# Editing a minibinder against DNA polymerase III subunit chi

The target was DNA polymerase III subunit chi from Alphaproteobacteria.

Target sequence: MNEGKDPSQLSVHAEAALLQIDFYHLRNADLATPLAMLAHKTVASGHKLLILAHEDSHVAISERLWTFRPDSFLAHAADENEGHENAQIWLTSDVAVNQIDARFLALTAGLEPPEVQKFDRVFNLFDGTSEVSVSAARDSWKRWSGKEDVACRYFAQDDQGRWSQKK

Starting binder sequence: DLQREVDAFFADEDEDEDETPAARRRRRRREEERLDRENEELLREAMELAGGDTELGYILFFLAITFRN

A model of the two together, with the target as the first chain:
Amino acid sequence: MNEGKDPSQLSVHAEAALLQIDFYHLRNADLATPLAMLAHKTVASGHKLLILAHEDSHVAISERLWTFRPDSFLAHAADENEGHENAQIWLTSDVAVNQIDARFLALTAGLEPPEVQKFDRVFNLFDGTSEVSVSAARDSWKRWSGKEDVACRYFAQDDQGRWSQKK
Amino acid sequence: DLQREVDAFFADEDEDEDETPAARRRRRRREEERLDRENEELLREAMELAGGDTELGYILFFLAITFRN
């Protein structure tokens, strides 16, 4: 699939990125709300989502997925449920697990698998009130934003929790 | 406050050695203005679709800025 492009010959048209990583700078630690929104749209678009989160976050995330909106339930599987390979959303704490062959990946708490470029879309959500989380997100941005085959965007919440794209 | 946090996050990104300080400031301003216009347009559209439901409007806006092509 990848073509061996001659570095000395610039394309007249920019090539589409093979991977898009969106960074979400939250005002607080409520990652479950934006995760549920992203999961809803991902499934509605015909894609599967892998959510990488520490085990102690799984209950809160799972509850939000089940209760996203009054008339919208996001069926999912988690490591605790194992054996549900037909799920459209998989909630896991193990970076090596991708039993549903998802192409969209949501990262929390600075968790990043070594082969992020195997995905088509990555959502990197981080708690802006945590210096450790912000630092991990900055390291990830630096790692990926200079790569030709990776497109990066950055979204942040204002004091009212309203999102806007800042990069 | 938000802009200060954003500036700190990207402090090292704009180190183009061939760009003068004045040119860098003009480039950053143009980028910011473009994104501000895009954000405002998408937010207005999302709020119209939400028909007065502000919470729904921000949900639609978040999804629009994320999943636009």

All structures and binding outcomes here were predicted by computer, not measured.

## L to E at position 2, Y to A at position 58, F to D at position 67

These edits left a far weaker predicted binder, so the starting design remained the running best. Binder L2, in helix 1, had rested against target D158 and K166. In helix 3, binder Y58 had hydrogen-bonded to target R162, and binder F67 had lain against target K41 and F123. The mutant could not be placed reliably on the target. Lost nonpolar surface was a plausible cause, but no single edit could be blamed.

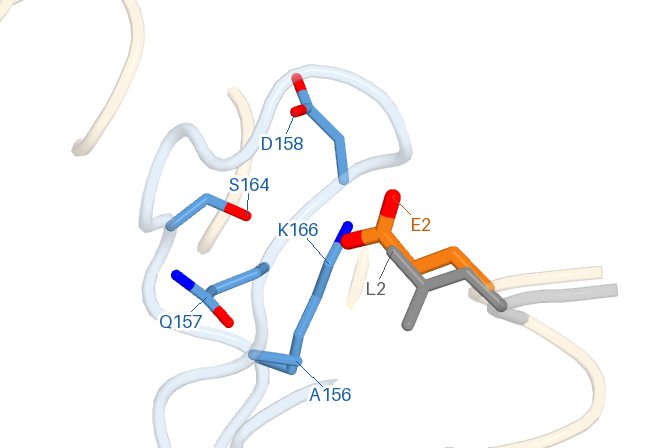
L to E at position 2, with the old side chain gray, the new one orange, and target residues including D158 and K166 blue. These views use one predicted model apiece and draw its polar contacts as dashes; the discussion ignores those that don't recur across predictions.

## F to I at position 9, F to L at position 67, R to W at position 68

The predicted outcome of these edits was a loss of engagement. Binder F9, in helix 1, had nestled among target F126, V134, A137, R138, W141 and Y154, whereas the smaller isoleucine found no lasting contact. Binder L67 still met target K41 and F123, and binder W68 reached target S45 and F104. Losing the ring at position 9 may have mattered, although the whole binder also sat differently.

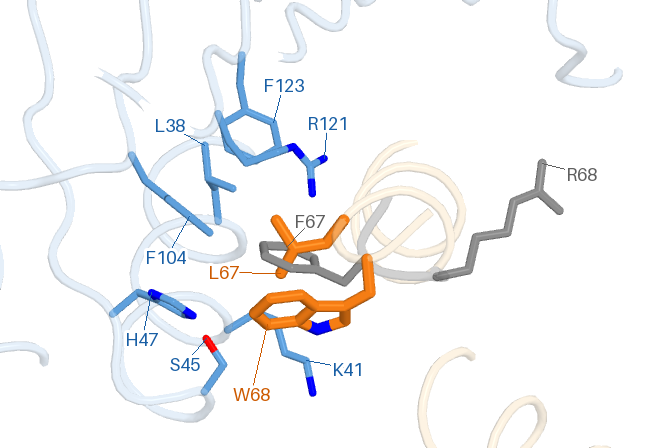
F to L at position 67 and R to W at position 68, with target K41, S45, F104, R121 and F123.

## R to K at position 68

When this edit was introduced, predicted binding improved, and the mutant became the running best. Binder R68, in the tail after helix 3, had hydrogen-bonded to target Q165 but sat near the positive charge of target R153. Lysine only grazed either residue. Since lysine is also positive, the gain probably came from easing that close approach of like charges.

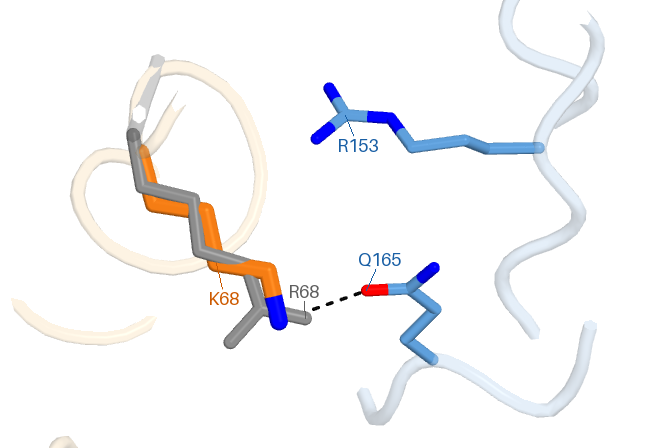
R to K at position 68, with target R153 and Q165.

## N to F at position 69

In silico, this edit lowered affinity, and it was dropped. The binder's terminal N69 had only brushed target R153. Phenylalanine found no stable partner, so its hydrophobic ring apparently had nothing to bury against. Elsewhere, binder F62 lost contact with target P34.

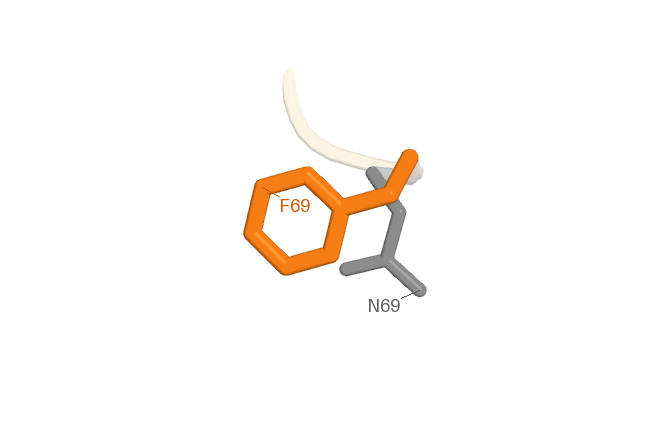
N to F at position 69, with no target residue close enough to draw.

## F to L at position 9, N to H at position 39, N to M at position 69

Here is what these edits did: they sharply lowered predicted affinity. Binder L9 reached only target R138 and Y154, leaving much of the phenylalanine's pocket untouched. In helix 2, binder H39 still hydrogen-bonded to target Q165 but lacked asparagine's contact with target S164. Binder M69 made no lasting contact. The result again suggested a need for the ring at position 9, without isolating it, and none of the edits was kept.

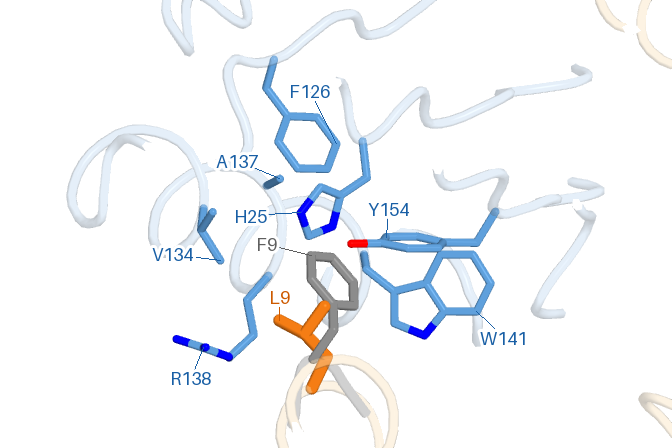
F to L at position 9, with target F126, V134, A137, R138, W141 and Y154.

## N to M at position 39, F to W at position 62, F to R at position 67

This combination left a much weaker modelled binder and was discarded. No dependable pose emerged, so there were no new contacts to read. One suspect was the arginine, which put a positive charge where binder F67 had lain against the likewise positive target K41.

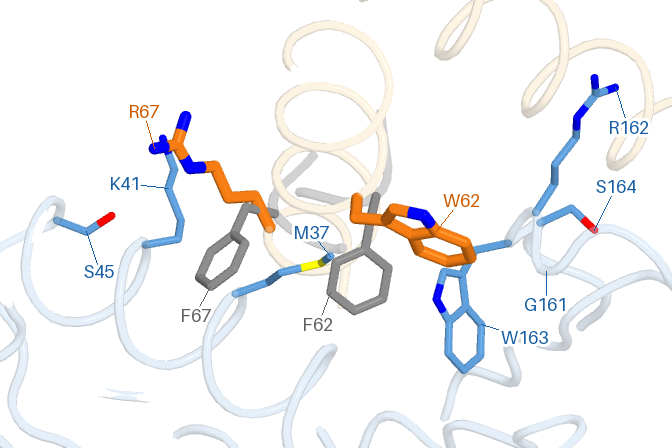
F to W at position 62 and F to R at position 67, laid onto the earlier design's pose, with target M37, K41 and W163.

## F to M at position 67

The predicted outcome of this edit was a large loss of engagement, so binder F67 stayed. Methionine still touched target K41 but no longer target F123. Because this edit came alone, it suggested that hydrophobicity was not enough here: a flexible chain apparently could not replace a rigid ring against an aromatic partner.

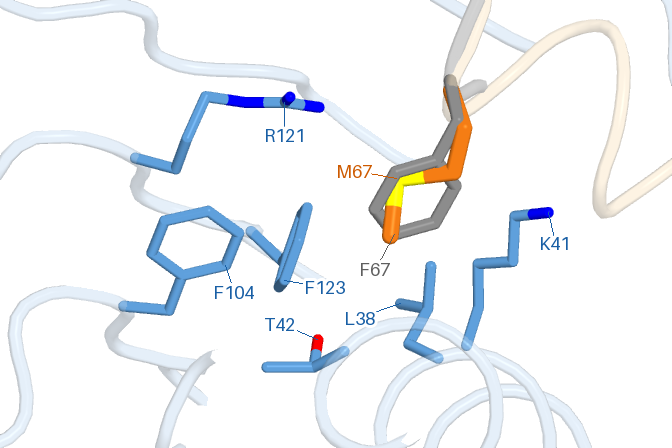
F to M at position 67, with target L38, K41 and F123.

## I to L at position 65

When this edit entered the running best, computed binding improved, and it was carried forward alongside binder K68. Both side chains, in helix 3, lay against target F155, W163 and S164, but the mutant added a backbone hydrogen bond to target R153. Leucine branches farther from the backbone and generally suits helices better, which may have helped seat this turn. The starting design had made that bond with isoleucine, however, so the bond was at most a partial explanation.

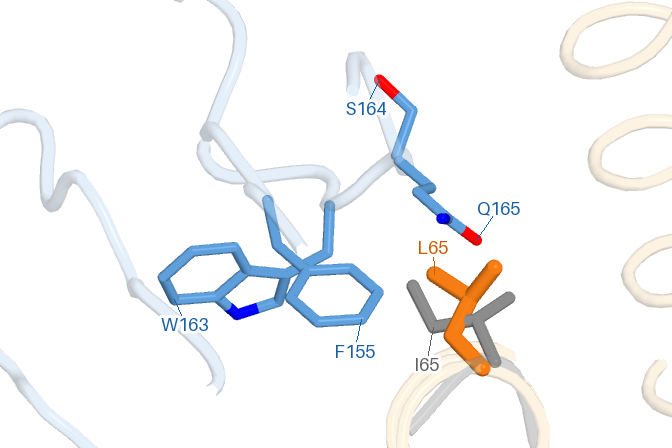
I to L at position 65, with target F155, W163, S164 and Q165.

## F to L at position 62, F to K at position 67, K to D at position 68

In silico, these edits greatly lowered affinity and were rejected. The mutant had no trustworthy placement. It had given up the binder F62 ring, which had met target Y24, P34, M37, L38 and W163, along with the binder F67 ring. It had also replaced binder K68, by then hydrogen-bonded to target Q165. Any of these changes could have contributed.

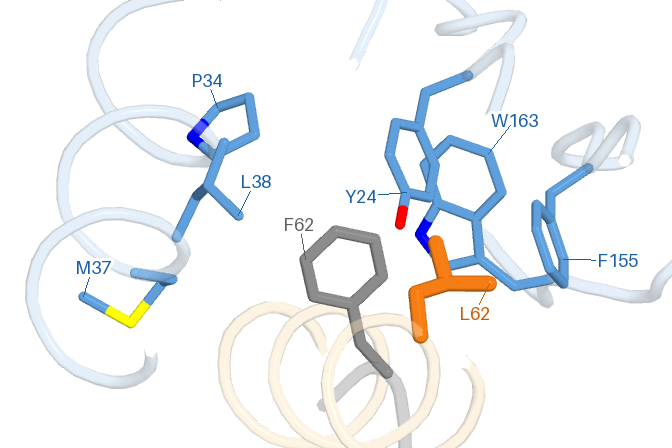
F to L at position 62, with target Y24, P34, M37, L38 and W163.

## A to E at position 8

Here is what this edit did: it kept predicted affinity about the same, and the running best stood. Both alanine and glutamate at this helix 1 position merely skimmed target R138. Binder D12 lost its salt bridge to that arginine at no evident cost.

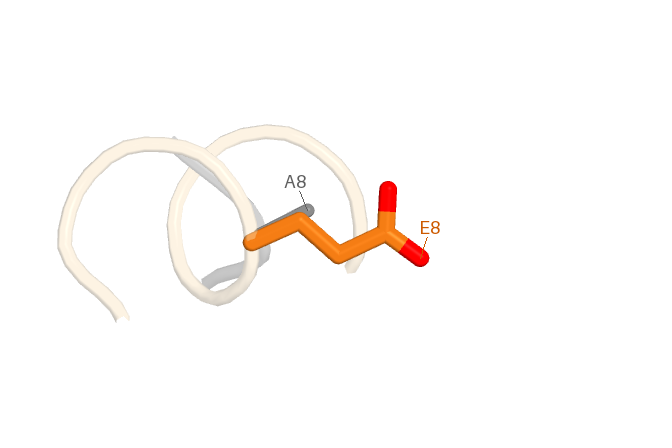
A to E at position 8, with no target residue close enough to draw.

## L to F at position 65

This edit left a far weaker predicted binder, so binder L65 stayed. Phenylalanine kept the backbone bond to target R153 but touched target Q165 instead of W163, while binder K68 lost its hydrogen bond to target Q165. The ring was probably too bulky for a site that accommodated leucine and isoleucine.

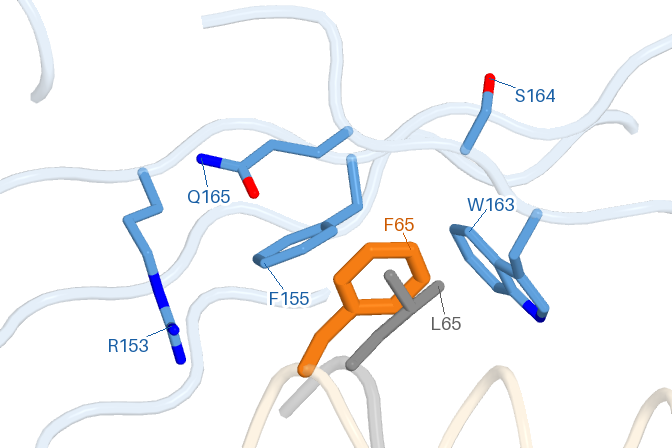
L to F at position 65, with target R153, F155, W163, S164 and Q165.

## L to D at position 2, F to W at position 10, D to Y at position 12

The computed outcome of these edits was a loss of engagement, and none was retained. Binder D2 brought negative charge close to target D158 and D159, a likely repulsion. Binder W10 kept phenylalanine's partners, target W141, Y154 and K167. In the loop, binder Y12 lay against target R138 and K142, where aspartate had formed salt bridges. Binder V6 and F9 also lost some packing, hinting that helix 1 sat less snugly.

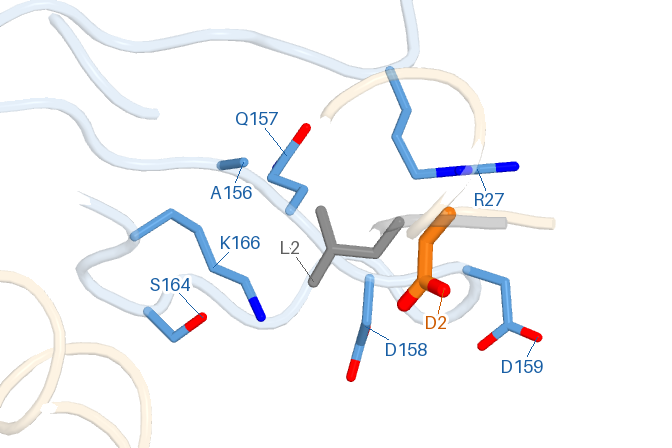
L to D at position 2, with target D158, D159 and K166.

## E to D at position 13

When this edit was introduced, predicted binding was essentially unchanged, and it was not adopted. The shorter loop side chain lost glutamate's hydrogen bond to target W141, and binder D12 lost its salt bridges to target R138 and K142. Either these polar contacts were worth little, or a new hydrogen bond from binder Q3 to target K166 compensated.

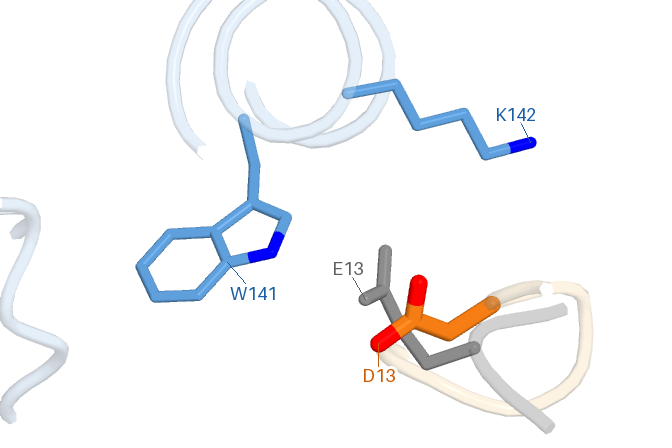
E to D at position 13, with target W141 and K142.

## E to I at position 13, E to N at position 32, L to F at position 35

In silico, these edits raised affinity, and all three joined the running best. Binder I13 traded a hydrogen bond for packing against target R138, W141 and K142, whose ring and long carbon chains can suit a nonpolar neighbour. In helix 2, binder F35 covered target Q165, K166 and K167 as leucine had, while binder N32 scarcely reached target K166.

The backbone of binder A11 also gained a hydrogen bond to target R138, though binder F9 lost touch with target W141 and binder D12 lost its salt bridge to target K142. Extra nonpolar burial plausibly explained the gain, but no edit was tested alone.

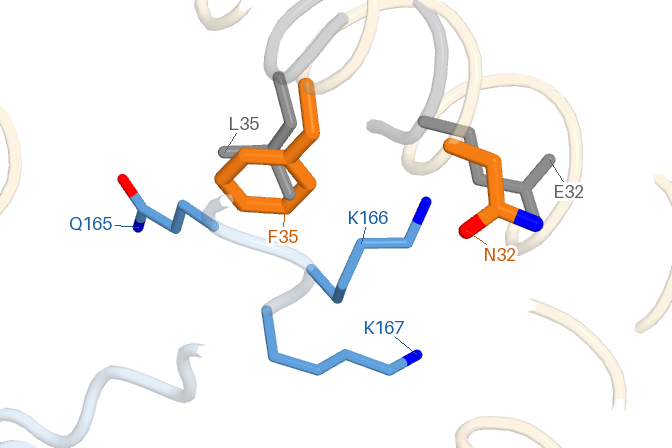
L to F at position 35 and E to N at position 32, with target Q165, K166 and K167.

## T to L at position 66

Here is what this edit did: it lowered predicted affinity severely and was set aside. Binder T66, in helix 3, had hydrogen-bonded to target Y24 while touching target L38 and F123. Leucine kept the backbone bonds to target R121 and R153 but had no hydroxyl for target Y24. Binder F62 and L63 also lost some packing, so both the hydroxyl and threonine's small size probably mattered.

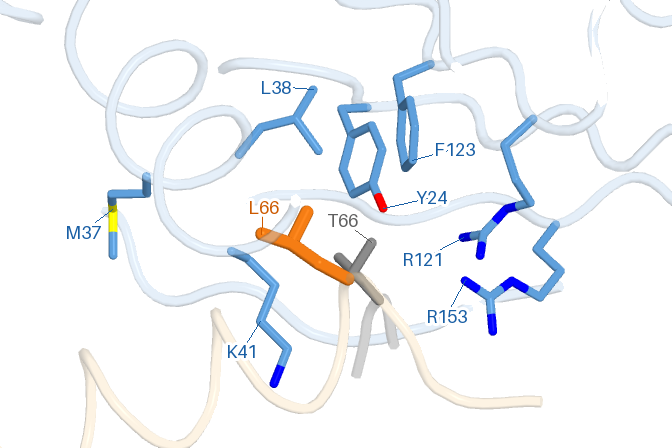
T to L at position 66, with target Y24, L38, R121, F123 and R153.

## F to W at position 62

This edit left a weaker predicted binder, so binder F62 stayed. Tryptophan kept all of phenylalanine's partners and added target F155. However, binder L65 lost target W163 and S164, and binder N39 also lost target S164. The larger ring seemed to gain contact at its neighbours' expense.

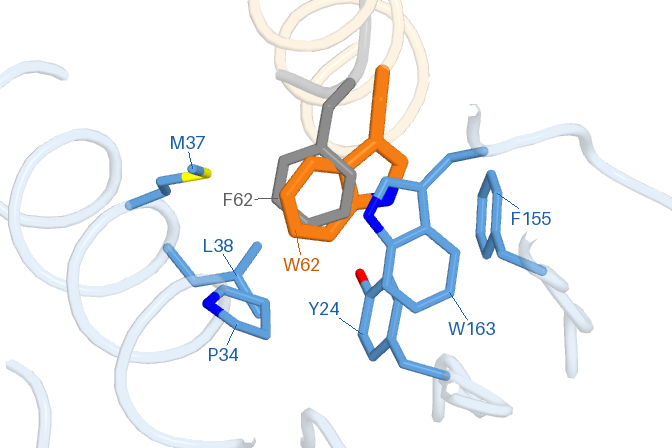
F to W at position 62, with target Y24, P34, M37, L38, F155 and W163.

## A to E at position 8, in the updated running best

The predicted outcome of this edit was no appreciable change in engagement, and alanine was kept. As before, either side chain only grazed target R138, consistent with a position at the edge of the interface.

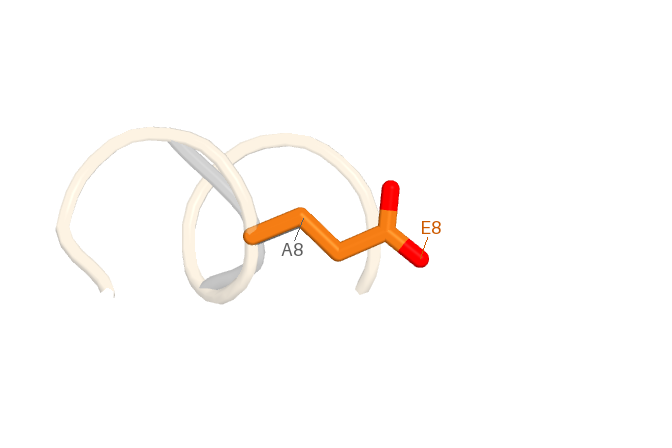
A to E at position 8, with no target residue near enough to show.

## The overall best design

The best design carried E to I at position 13, E to N at position 32, L to F at position 35, I to L at position 65 and R to K at position 68. It was predicted to bind far better than the start, with a confidently modelled interface.

Final binder sequence: DLQREVDAFFADIDEDEDETPAARRRRRRRENERFDRENEELLREAMELAGGDTELGYILFFLALTFKN

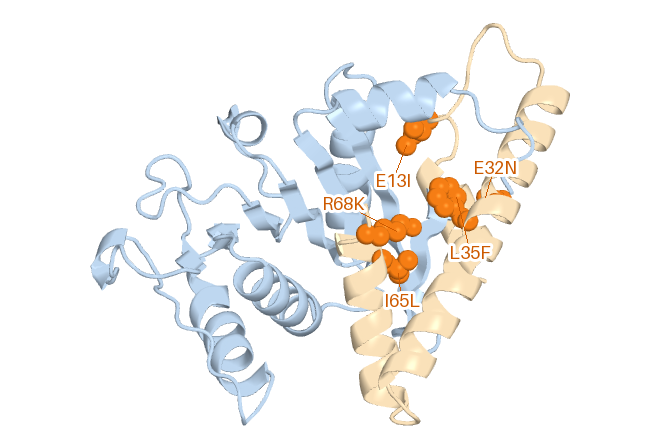
The final complex, with the target pale blue, the binder pale orange, and side chains that differ from the start as orange spheres.

## What this target wants from a binder

The predictions favored a closely fitted helix 3. Single edits supported phenylalanine at binder position 62, against target M37, L38 and W163; leucine at 65, against target F155 and W163; threonine at 66, hydrogen-bonded to target Y24; and phenylalanine at 67, against target K41 and F123. At binder position 68, near target R153, they preferred lysine to arginine.

Evidence elsewhere came mostly from combined edits and was less certain. It favored binder F9 in the pocket around target F126 and Y154, supported by binder L2 and F10, with nonpolar binder I13 and F35 against target W141 and Q165 to K167, respectively.

The predictions argued against extra bulk at binder positions 62, 65 and 66, losing the ring at 67 and probably at 9, and adding one at 69. Acidic side chains near target D158 also looked unfavorable. An added contact did not ensure better predicted binding, especially when neighbouring residues lost theirs.